# Designing a nanobody against the glycerol operon regulatory protein

The target is the bacterial glycerol operon regulatory protein: MAAKATSSIQVITRVSRLLDTIAAHDEPVSLKTLAHTTSLHPSTAFRILASLIEHGFVERSSTGHYQLGVRLFQLSHCIHHRFDLRHETRPILERPHEPPAGKVSG

The starting nanobody, numbered sequentially like the target: QVQLQESGGGLVQPGGSLRLSCAASGSEFKILSMGWYRQDPGKGRELVALIYRGGGPIYAGSVKGRFTISRDNAKNTVYLEMSSLKPEDTAVYYCNAITRVRIRRFEQFWGQGTQVTVSS

The predicted pose of the binder on its target:
């Protein structure tokens, strides 16, 4: 399952698998479980997770395990308008509530 | 419920400085992210700066190098040091805070806003 150098950006594949594995759990996930499930050495997983934490994509729980970070929540809000356009006949479910969300630009 | 109280806005000349403060109070939630957005009249809110509990700050390109965000986690307070202010920085500045309710659920809170006016 691990991709070799010729066709993909390997770190993006590893990040995607780590995030998917965290997302699949109902509890924060240990480094050991993440490394095993993604077929990474624990040291490699640790370094990638540290970078994801720095950027807000992953957060550590009180027990030191890993859970999805708040930046993913903010990013998902930028696409919520697409879901609102999907269903136009549900006025009783929707309150006007959301001002336009800001975005980092750089 | 988290309540956010901004302070520190005002009128300042171009090239001047201001320090905004935002204190969070209310329910005992661990605040994961605090930051500042601003809104010109007739426009949507734009991000100015964010700080994550476990990560470094993020700035909008238009303020990078001039504004510095910092956070006092013990007081649940975020600060925005604004320097080299320009007329285009004129806006209402809103504090934002985000909490985790459960492993997959977040909630946002907004302050009432504080006016910053940069004008000679």
């Amino acid at each position: 399952m691990a991709a070799k150098a010729t066709s993909s950006i390997q770190v993006i594949t590893r990040v995607s698998r780590l995030l998917d594995t965290i997302a699949a759990h109902d509890e924060p996930v240990s480094l050991k479980t993440l490394a095993h499930t993604t077929s990474l050495h624990p040291s490699t997983a640790f370094r990638i997770l540290a970078s994801l934490i720095e950027h807000g994509f992953v957060e550590r729980s009180s027990t030191g395990h890993y859970q999805l970070g708040v930046r993913l929540f903010q990013l998902s809000h930028c696409i919520h308008h697409r879901f609102d356009l999907r269903h136009e006949t549900r006025p009783i479910l929707e309150r006007p509530h959301e001002p336009p969300a800001g975005k980092v630009s750089g | 419920q988290v309540q956010l109280q901004e302070s520190g806005g005002g009128l300042v000349q171009p090239g001047g400085s201001l320090r905004l403060s935002c204190a969070a109070s209310g329910s005992e939630f661990k605040i994961l992210s605090m930051g500042w957005y601003r809104q010109d009249p007739g426009k949507g809110r734009e991000l100015v700066a964010l700080i994550y509990r476990g990560g470094g700050p993020i700035y909008a390109g238009s303020v990078k190098g001039r504004f510095t965000i910092s956070r006092d986690n013990a007081k649940n307070t975020v600060y925005l040091e604004m320097s080299s202010l320009k007329p285009e920085d004129t806006a209402v500045y809103y504090c934002n805070a985000i909490t985790r309710v459960r492993i997959r659920r977040f909630e946002q809170f907004w302050g009432q806003g504080t006016q910053v006016t940069v004008s000679s």

Every structure and every effect on binding described here comes from a computer prediction, and none has been measured.

## 1. What does R53S + R104F + Q108E do?

In the starting binder, R53 has no stable contact and Q108 rests on target F73. Binder R104 forms a salt bridge with target D26 and hydrogen bonds to the backbone of A23 and H25.

The predicted effect is positive, and this design becomes the parent sequence. The binder moves a little, with F104 against target A23 and L68, E108 grazing F73 and H77, and S53 still free. Nonpolar contact may make up for the lost salt bridge, but no single swap can be credited.

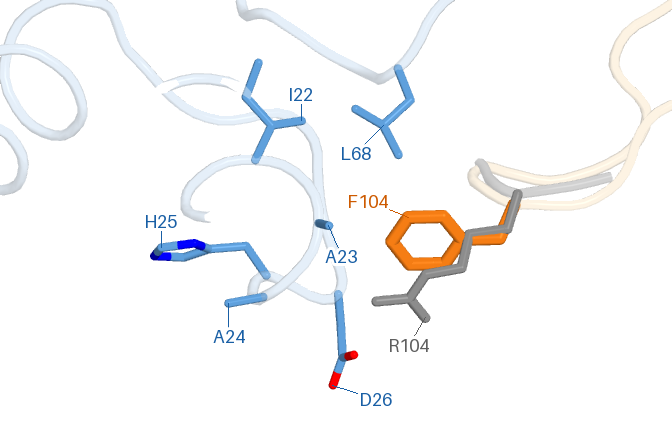
R104F near target A23, D26 and L68, with the old side chain gray, the new one orange and target residues blue. The close-ups each come from a single predicted structure, whose polar contacts are dashed; the text goes by what most predictions agree on, which may be fewer bonds.

## 2. How does I103G fare?

Binder I103, in CDR3, lies against target loop residues E27 and P28.

The swap is computed to be strongly unfavorable, and the binder can no longer be placed reliably. Glycine removes the side chain and loosens the backbone, which this version of the loop apparently cannot afford.

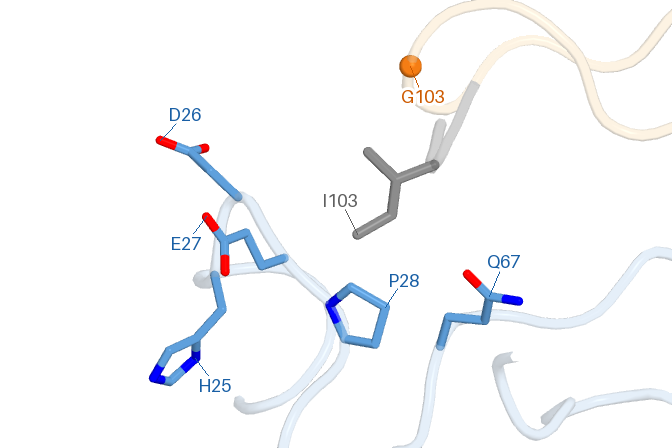
I103G beside target D26, E27 and P28.

## 3. What happens with Y52M?

In CDR2, binder Y52 touches target G56, V70 and R71 and hydrogen bonds to Q74.

The predicted effect is negative. In a shifted position, M52 touches target V70, R71 and Q74, but the hydrogen bond and the G56 contact are gone. Those losses probably matter in this parent sequence.

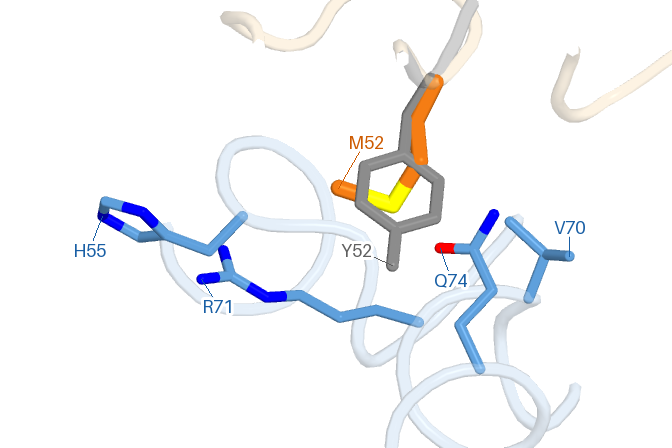
Y52M with target V70, R71 and Q74.

## 4. What comes of I98F + R100G + E108M?

Binder I98 sits on target V70, F73 and Q74, while E108 brushes F73 and H77. Binder R100 forms a salt bridge with target E59, leans on Q67 and hydrogen bonds to the L68 backbone.

Together the swaps are computed to be highly unfavorable, leaving no dependable model of the complex. Losing the arginine is a plausible cause, though a bulky F98 could also crowd the target helix.

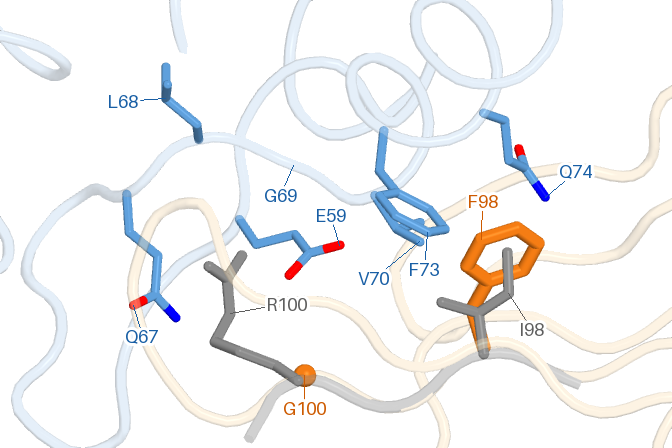
I98F and R100G amid target E59, Q67, L68, V70 and F73.

## 5. What is the effect of S33F?

Binder S33, in CDR1, touches target V70 and hydrogen bonds to Q74.

The predicted effect is sharply negative, with no clear binding position. Phenylalanine cannot make that hydrogen bond and is probably too large for the space.

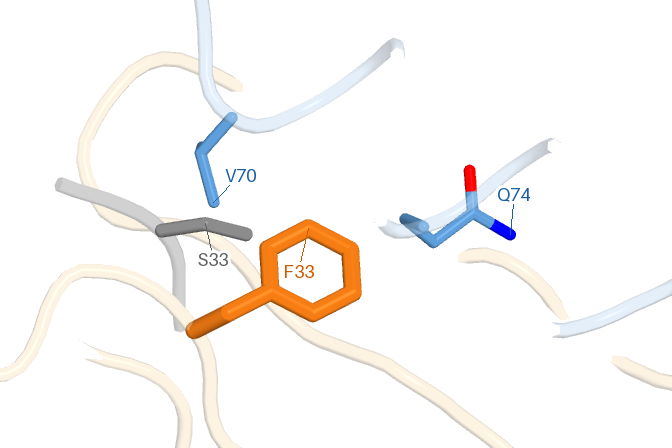
S33F next to target V70 and Q74.

## 6. Where does Y52R + I103V + F106L lead?

Binder Y52 meets target G56, V70, R71 and Q74, and binder I103 meets E27 and P28. Binder F106 covers target G69, V70 and F73.

This design is computed to be very unfavorable, and its placement is uncertain. R52 might be repelled by target R71, and the other swaps shrink nonpolar side chains, but their effects cannot be separated.

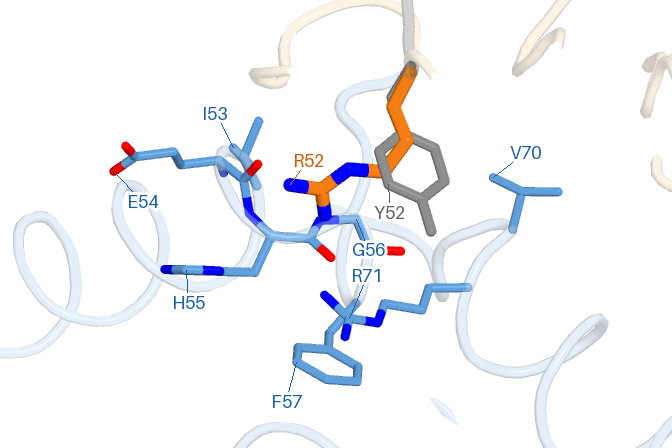
Y52R near target H55, G56, V70 and R71.

## 7. And F106W on its own?

The ring of binder F106 lies over target G69, V70 and F73.

The predicted effect is about neutral, so the parent sequence stays. W106 keeps target V70 and F73 but loses G69, while binder I58 reaches target R71. Either aromatic ring seems to suit this nonpolar patch.

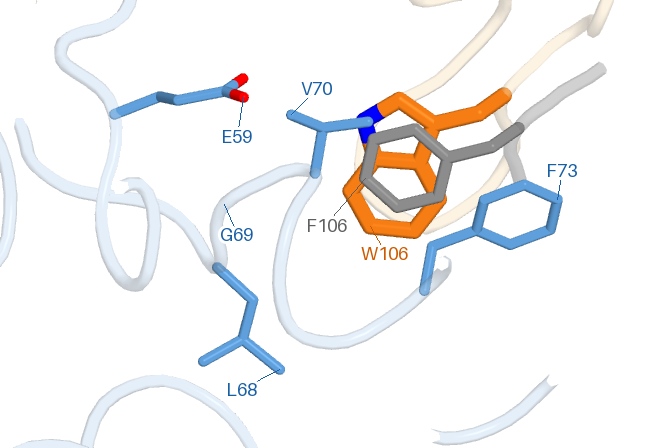
F106W over target G69, V70 and F73.

## 8. What does R100K change?

Binder R100 pairs with target E59 while also contacting Q67 and the L68 backbone.

Although it keeps the charge, the swap is computed to be strongly unfavorable and yields no trustworthy placement. Arginine's broad guanidinium group can probably engage the acid and the backbone at once, which lysine's shorter side chain and single amino group would struggle to do.

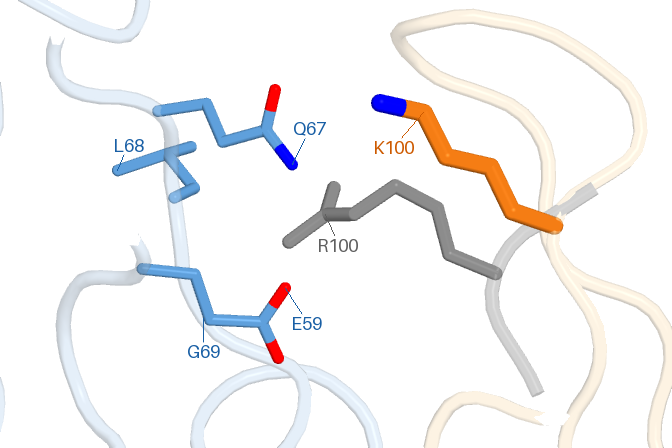
R100K with target E59, Q67 and L68.

## 9. How does F29R + I103G + F104N turn out?

Binder F29 has no lasting contact, I103 touches target E27 and P28, and F104 touches target A23 and L68.

The predicted effect is positive, making this the new parent sequence. N104 hydrogen bonds to the backbone of target I22, H25 and L68. G103 skims target D26, P28 and Q67, and R29 stays free.

As the binder shifts, its Y37 and L50 gain contact with target Q74. Binder L32 leaves target E59, S33 leaves V70, and Y52 loses its bond to Q74. Since I103G alone was predicted to hurt, its effect depends on the accompanying swaps. Perhaps a flexible glycine helps the neighboring asparagine reach the target backbone.

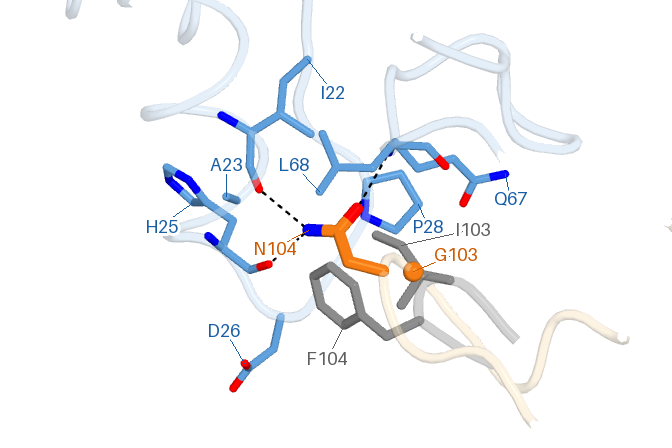
F104N and I103G among target I22, H25, P28 and L68.

## 10. What follows from L32F + Y52W + E108Y?

Binder L32 touches target V70, and binder Y52 touches V70 and R71. Binder E108 rests on target F73 and hydrogen bonds to H77.

The combination is computed to be markedly unfavorable. The binder docks differently, with F32 on target V70 and F73, W52 on F73, Q74 and H77, and Y108 away at E94. The larger rings may not fit the previous arrangement.

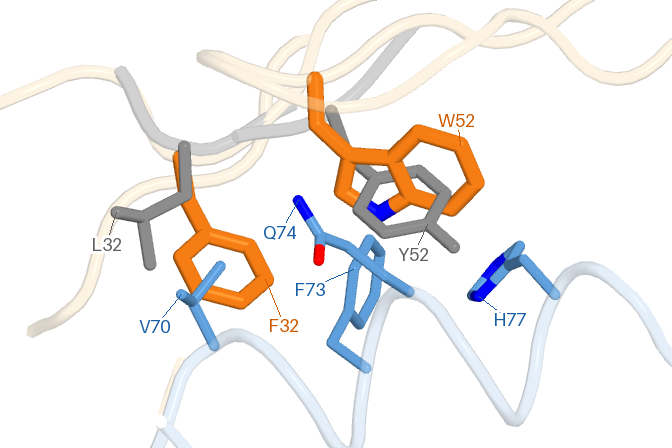
Y52W and L32F with target V70, F73, Q74 and H77.

## 11. What does Y52M do in this parent sequence?

Binder Y52 now lies against target V70 and R71, without a hydrogen bond to Q74.

The predicted effect is large and positive, and the swap is carried forward. M52 nestles against target R71, Q74 and L75. The binder shifts so that its S33 and the backbone of I51 engage target Q74. Binder I98 leaves Q74, and Y37 moves its hydrogen bond from there to target H77.

Unlike in design 3, the tyrosine has no hydrogen bond to give up. A slimmer, flexible side chain likely lets CDR2 settle against the helix.

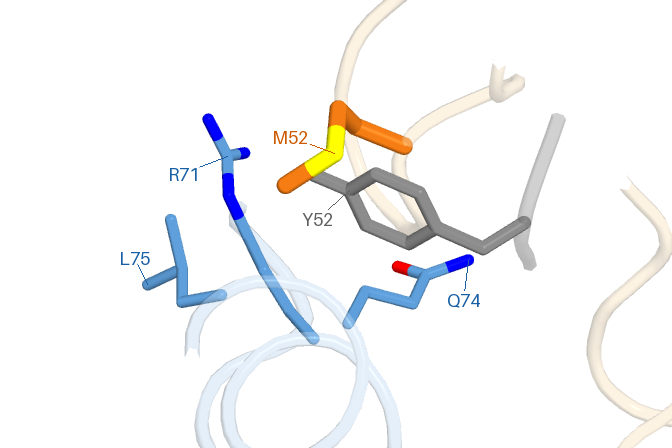
Y52M against target R71, Q74 and L75.

## 12. How does M52Y + G103L + E108Q compare?

Binder M52 contacts target R71, Q74 and L75, and G103 lightly touches D26, P28 and Q67. Binder E108 meets target F73 and H77.

The design is computed to be strongly unfavorable, despite new contacts. Y52 touches target V70 and bonds to R71, L103 covers D26 through P28, and Q108 adds a bond to E98. However, the shifted binder loses the links from its I51 to target Q74 and its Y37 to H77. Both came with M52, so restoring tyrosine is a likely contributor.

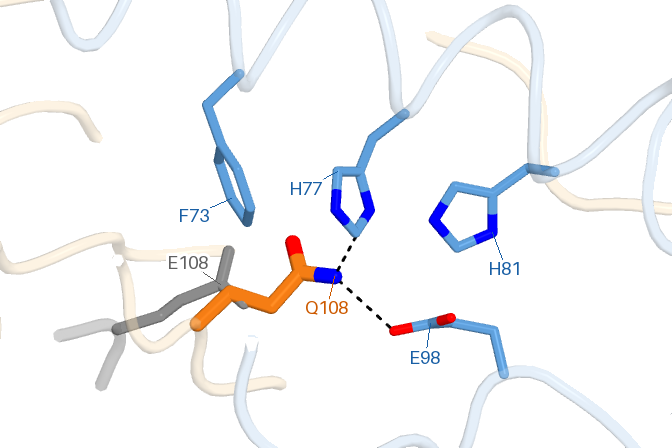
E108Q near target F73, H77 and E98.

## 13. What about M52L?

Binder M52 lies along target R71, Q74 and L75.

The predicted effect is essentially neutral, and methionine is retained. L52 touches the same residues after some repositioning, suggesting that a medium-sized nonpolar side chain matters here more than sulfur does.

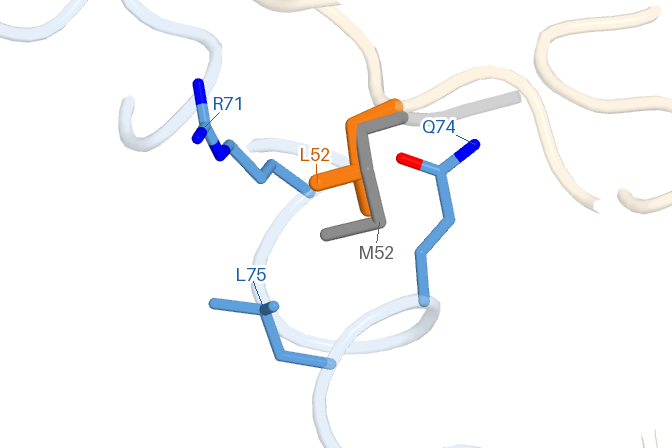
M52L against target R71, Q74 and L75.

## 14. What results from L32H + M52W + E108T?

Binder L32 touches target V70, M52 touches R71, Q74 and L75, and E108 touches F73 and bonds to H77.

The predicted effect is heavily negative. H32 only grazes target E59, W52 moves to H55, G56 and V70, and T108 keeps just F73. Binder S33 and I51 lose target Q74, and the S53 backbone loses its bond to R71. Tryptophan may pry CDR2 off the helix, though the other swaps also shed contacts.

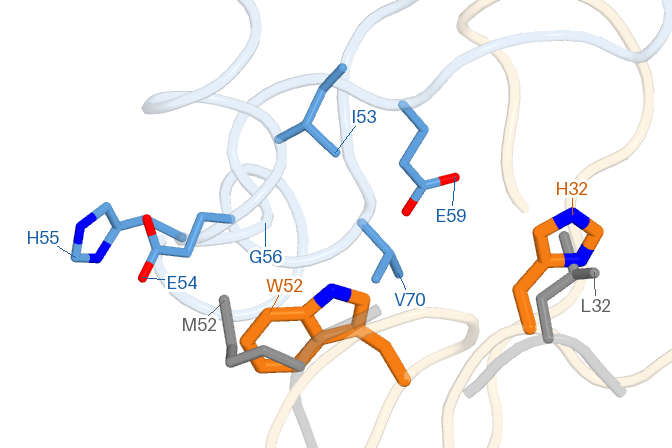
M52W and L32H near target H55, G56, E59 and V70.

## 15. What does S53Y + R100H + G103A bring?

Binder S53 leans on target R71 and bonds through its backbone to R71 and Q74. Binder R100 holds target E59, Q67 and L68, while G103 brushes D26, P28 and Q67.

These swaps are computed to be very unfavorable. Y53 makes only faint contact with target V70, H100 keeps only Q67, and A103 touches E27 and P28. Binder G54 also loses target R71, and S33 loses Q74. Disrupting both the salt bridge and the CDR2 backbone bonds probably explains the drop.

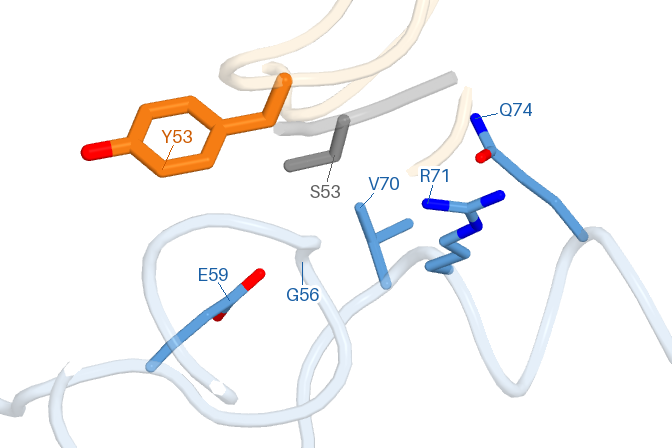
S53Y with target V70, R71 and Q74.

## 16. How does G54P + R100Q + E108R play out?

The backbone of binder G54 hydrogen bonds to target R71. Binder R100 engages target E59, Q67 and L68, and E108 engages F73 and H77.

The predicted effect is severely negative, and no reliable complex emerges. Any of the swaps could be responsible: proline constrains the backbone, glutamine cannot form a salt bridge, and R108 reverses the charge beside target H77.

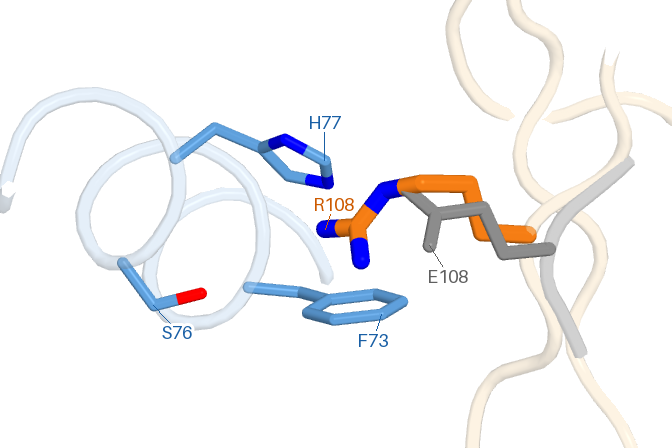
E108R beside target F73, S76 and H77.

## 17. What happens with M52Y + R102G + G103L?

Binder M52 sits against target R71, Q74 and L75. Binder R102 has no consistent contact, and G103 skims target D26, P28 and Q67.

The design is computed to be strongly unfavorable. The binder adopts another orientation, with Y52 on target H55, G56, V70 and R71 and bonded to Q74. L103 covers target D26 through P28, and G102 stays free. As in design 12, tyrosine at 52 and leucine at 103 may disturb the fit even while adding contacts.

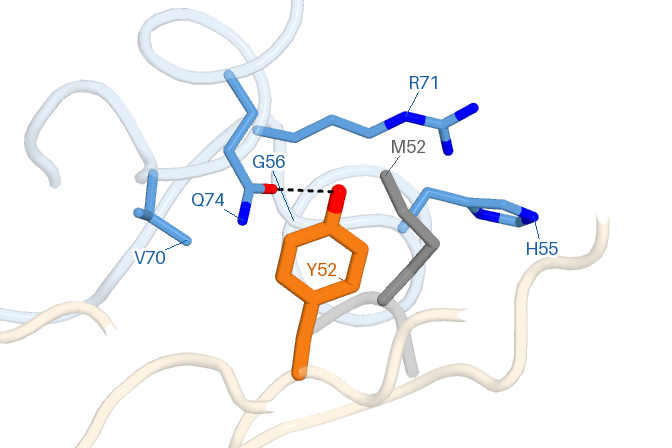
M52Y among target H55, G56, V70, R71 and Q74.

## Which design is best, and what does this target want?

Design 11 is the best overall, with a confidently modelled interface and much better predicted binding than the start. It carries F29R + Y52M + R53S + I103G + R104N + Q108E.

Its sequence is: QVQLQESGGGLVQPGGSLRLSCAASGSERKILSMGWYRQDPGKGRELVALIMSGGGPIYAGSVKGRFTISRDNAKNTVYLEMSSLKPEDTAVYYCNAITRVRGNRFEEFWGQGTQVTVSS

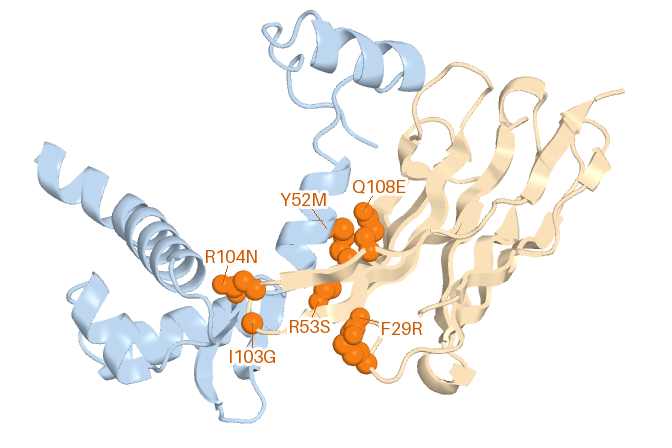
The final complex, with the target pale blue, the binder pale orange and side chains that differ from the start as orange spheres.

The predictions favor arginine at binder position 100, joining target E59 to the L68 backbone, and even lysine is a poor substitute. Binder L32, I98 and an aromatic residue at 106 cover the nonpolar surface of target V70 and F73.

Along target R71, Q74 and L75, they favor methionine or leucine at binder 52, with small residues at 33, 53 and 54. This appears to let the CDR2 backbone hydrogen bond to the helix. The preference at 52 emerges only once the binder carries R29, G103 and N104.

Binder N104, next to G103, suits the exposed backbone of target I22, H25 and L68, while binder Y37 and E108 offer hydrogen bonds to target H77. These roles are less certain, because none is tested by a favorable single swap.

In this final arrangement, the predictions argue against replacing binder R100, or putting bulky rings at 33 or 52. They also caution against filling out position 103 just to gain contacts, although that evidence comes only from combined swaps.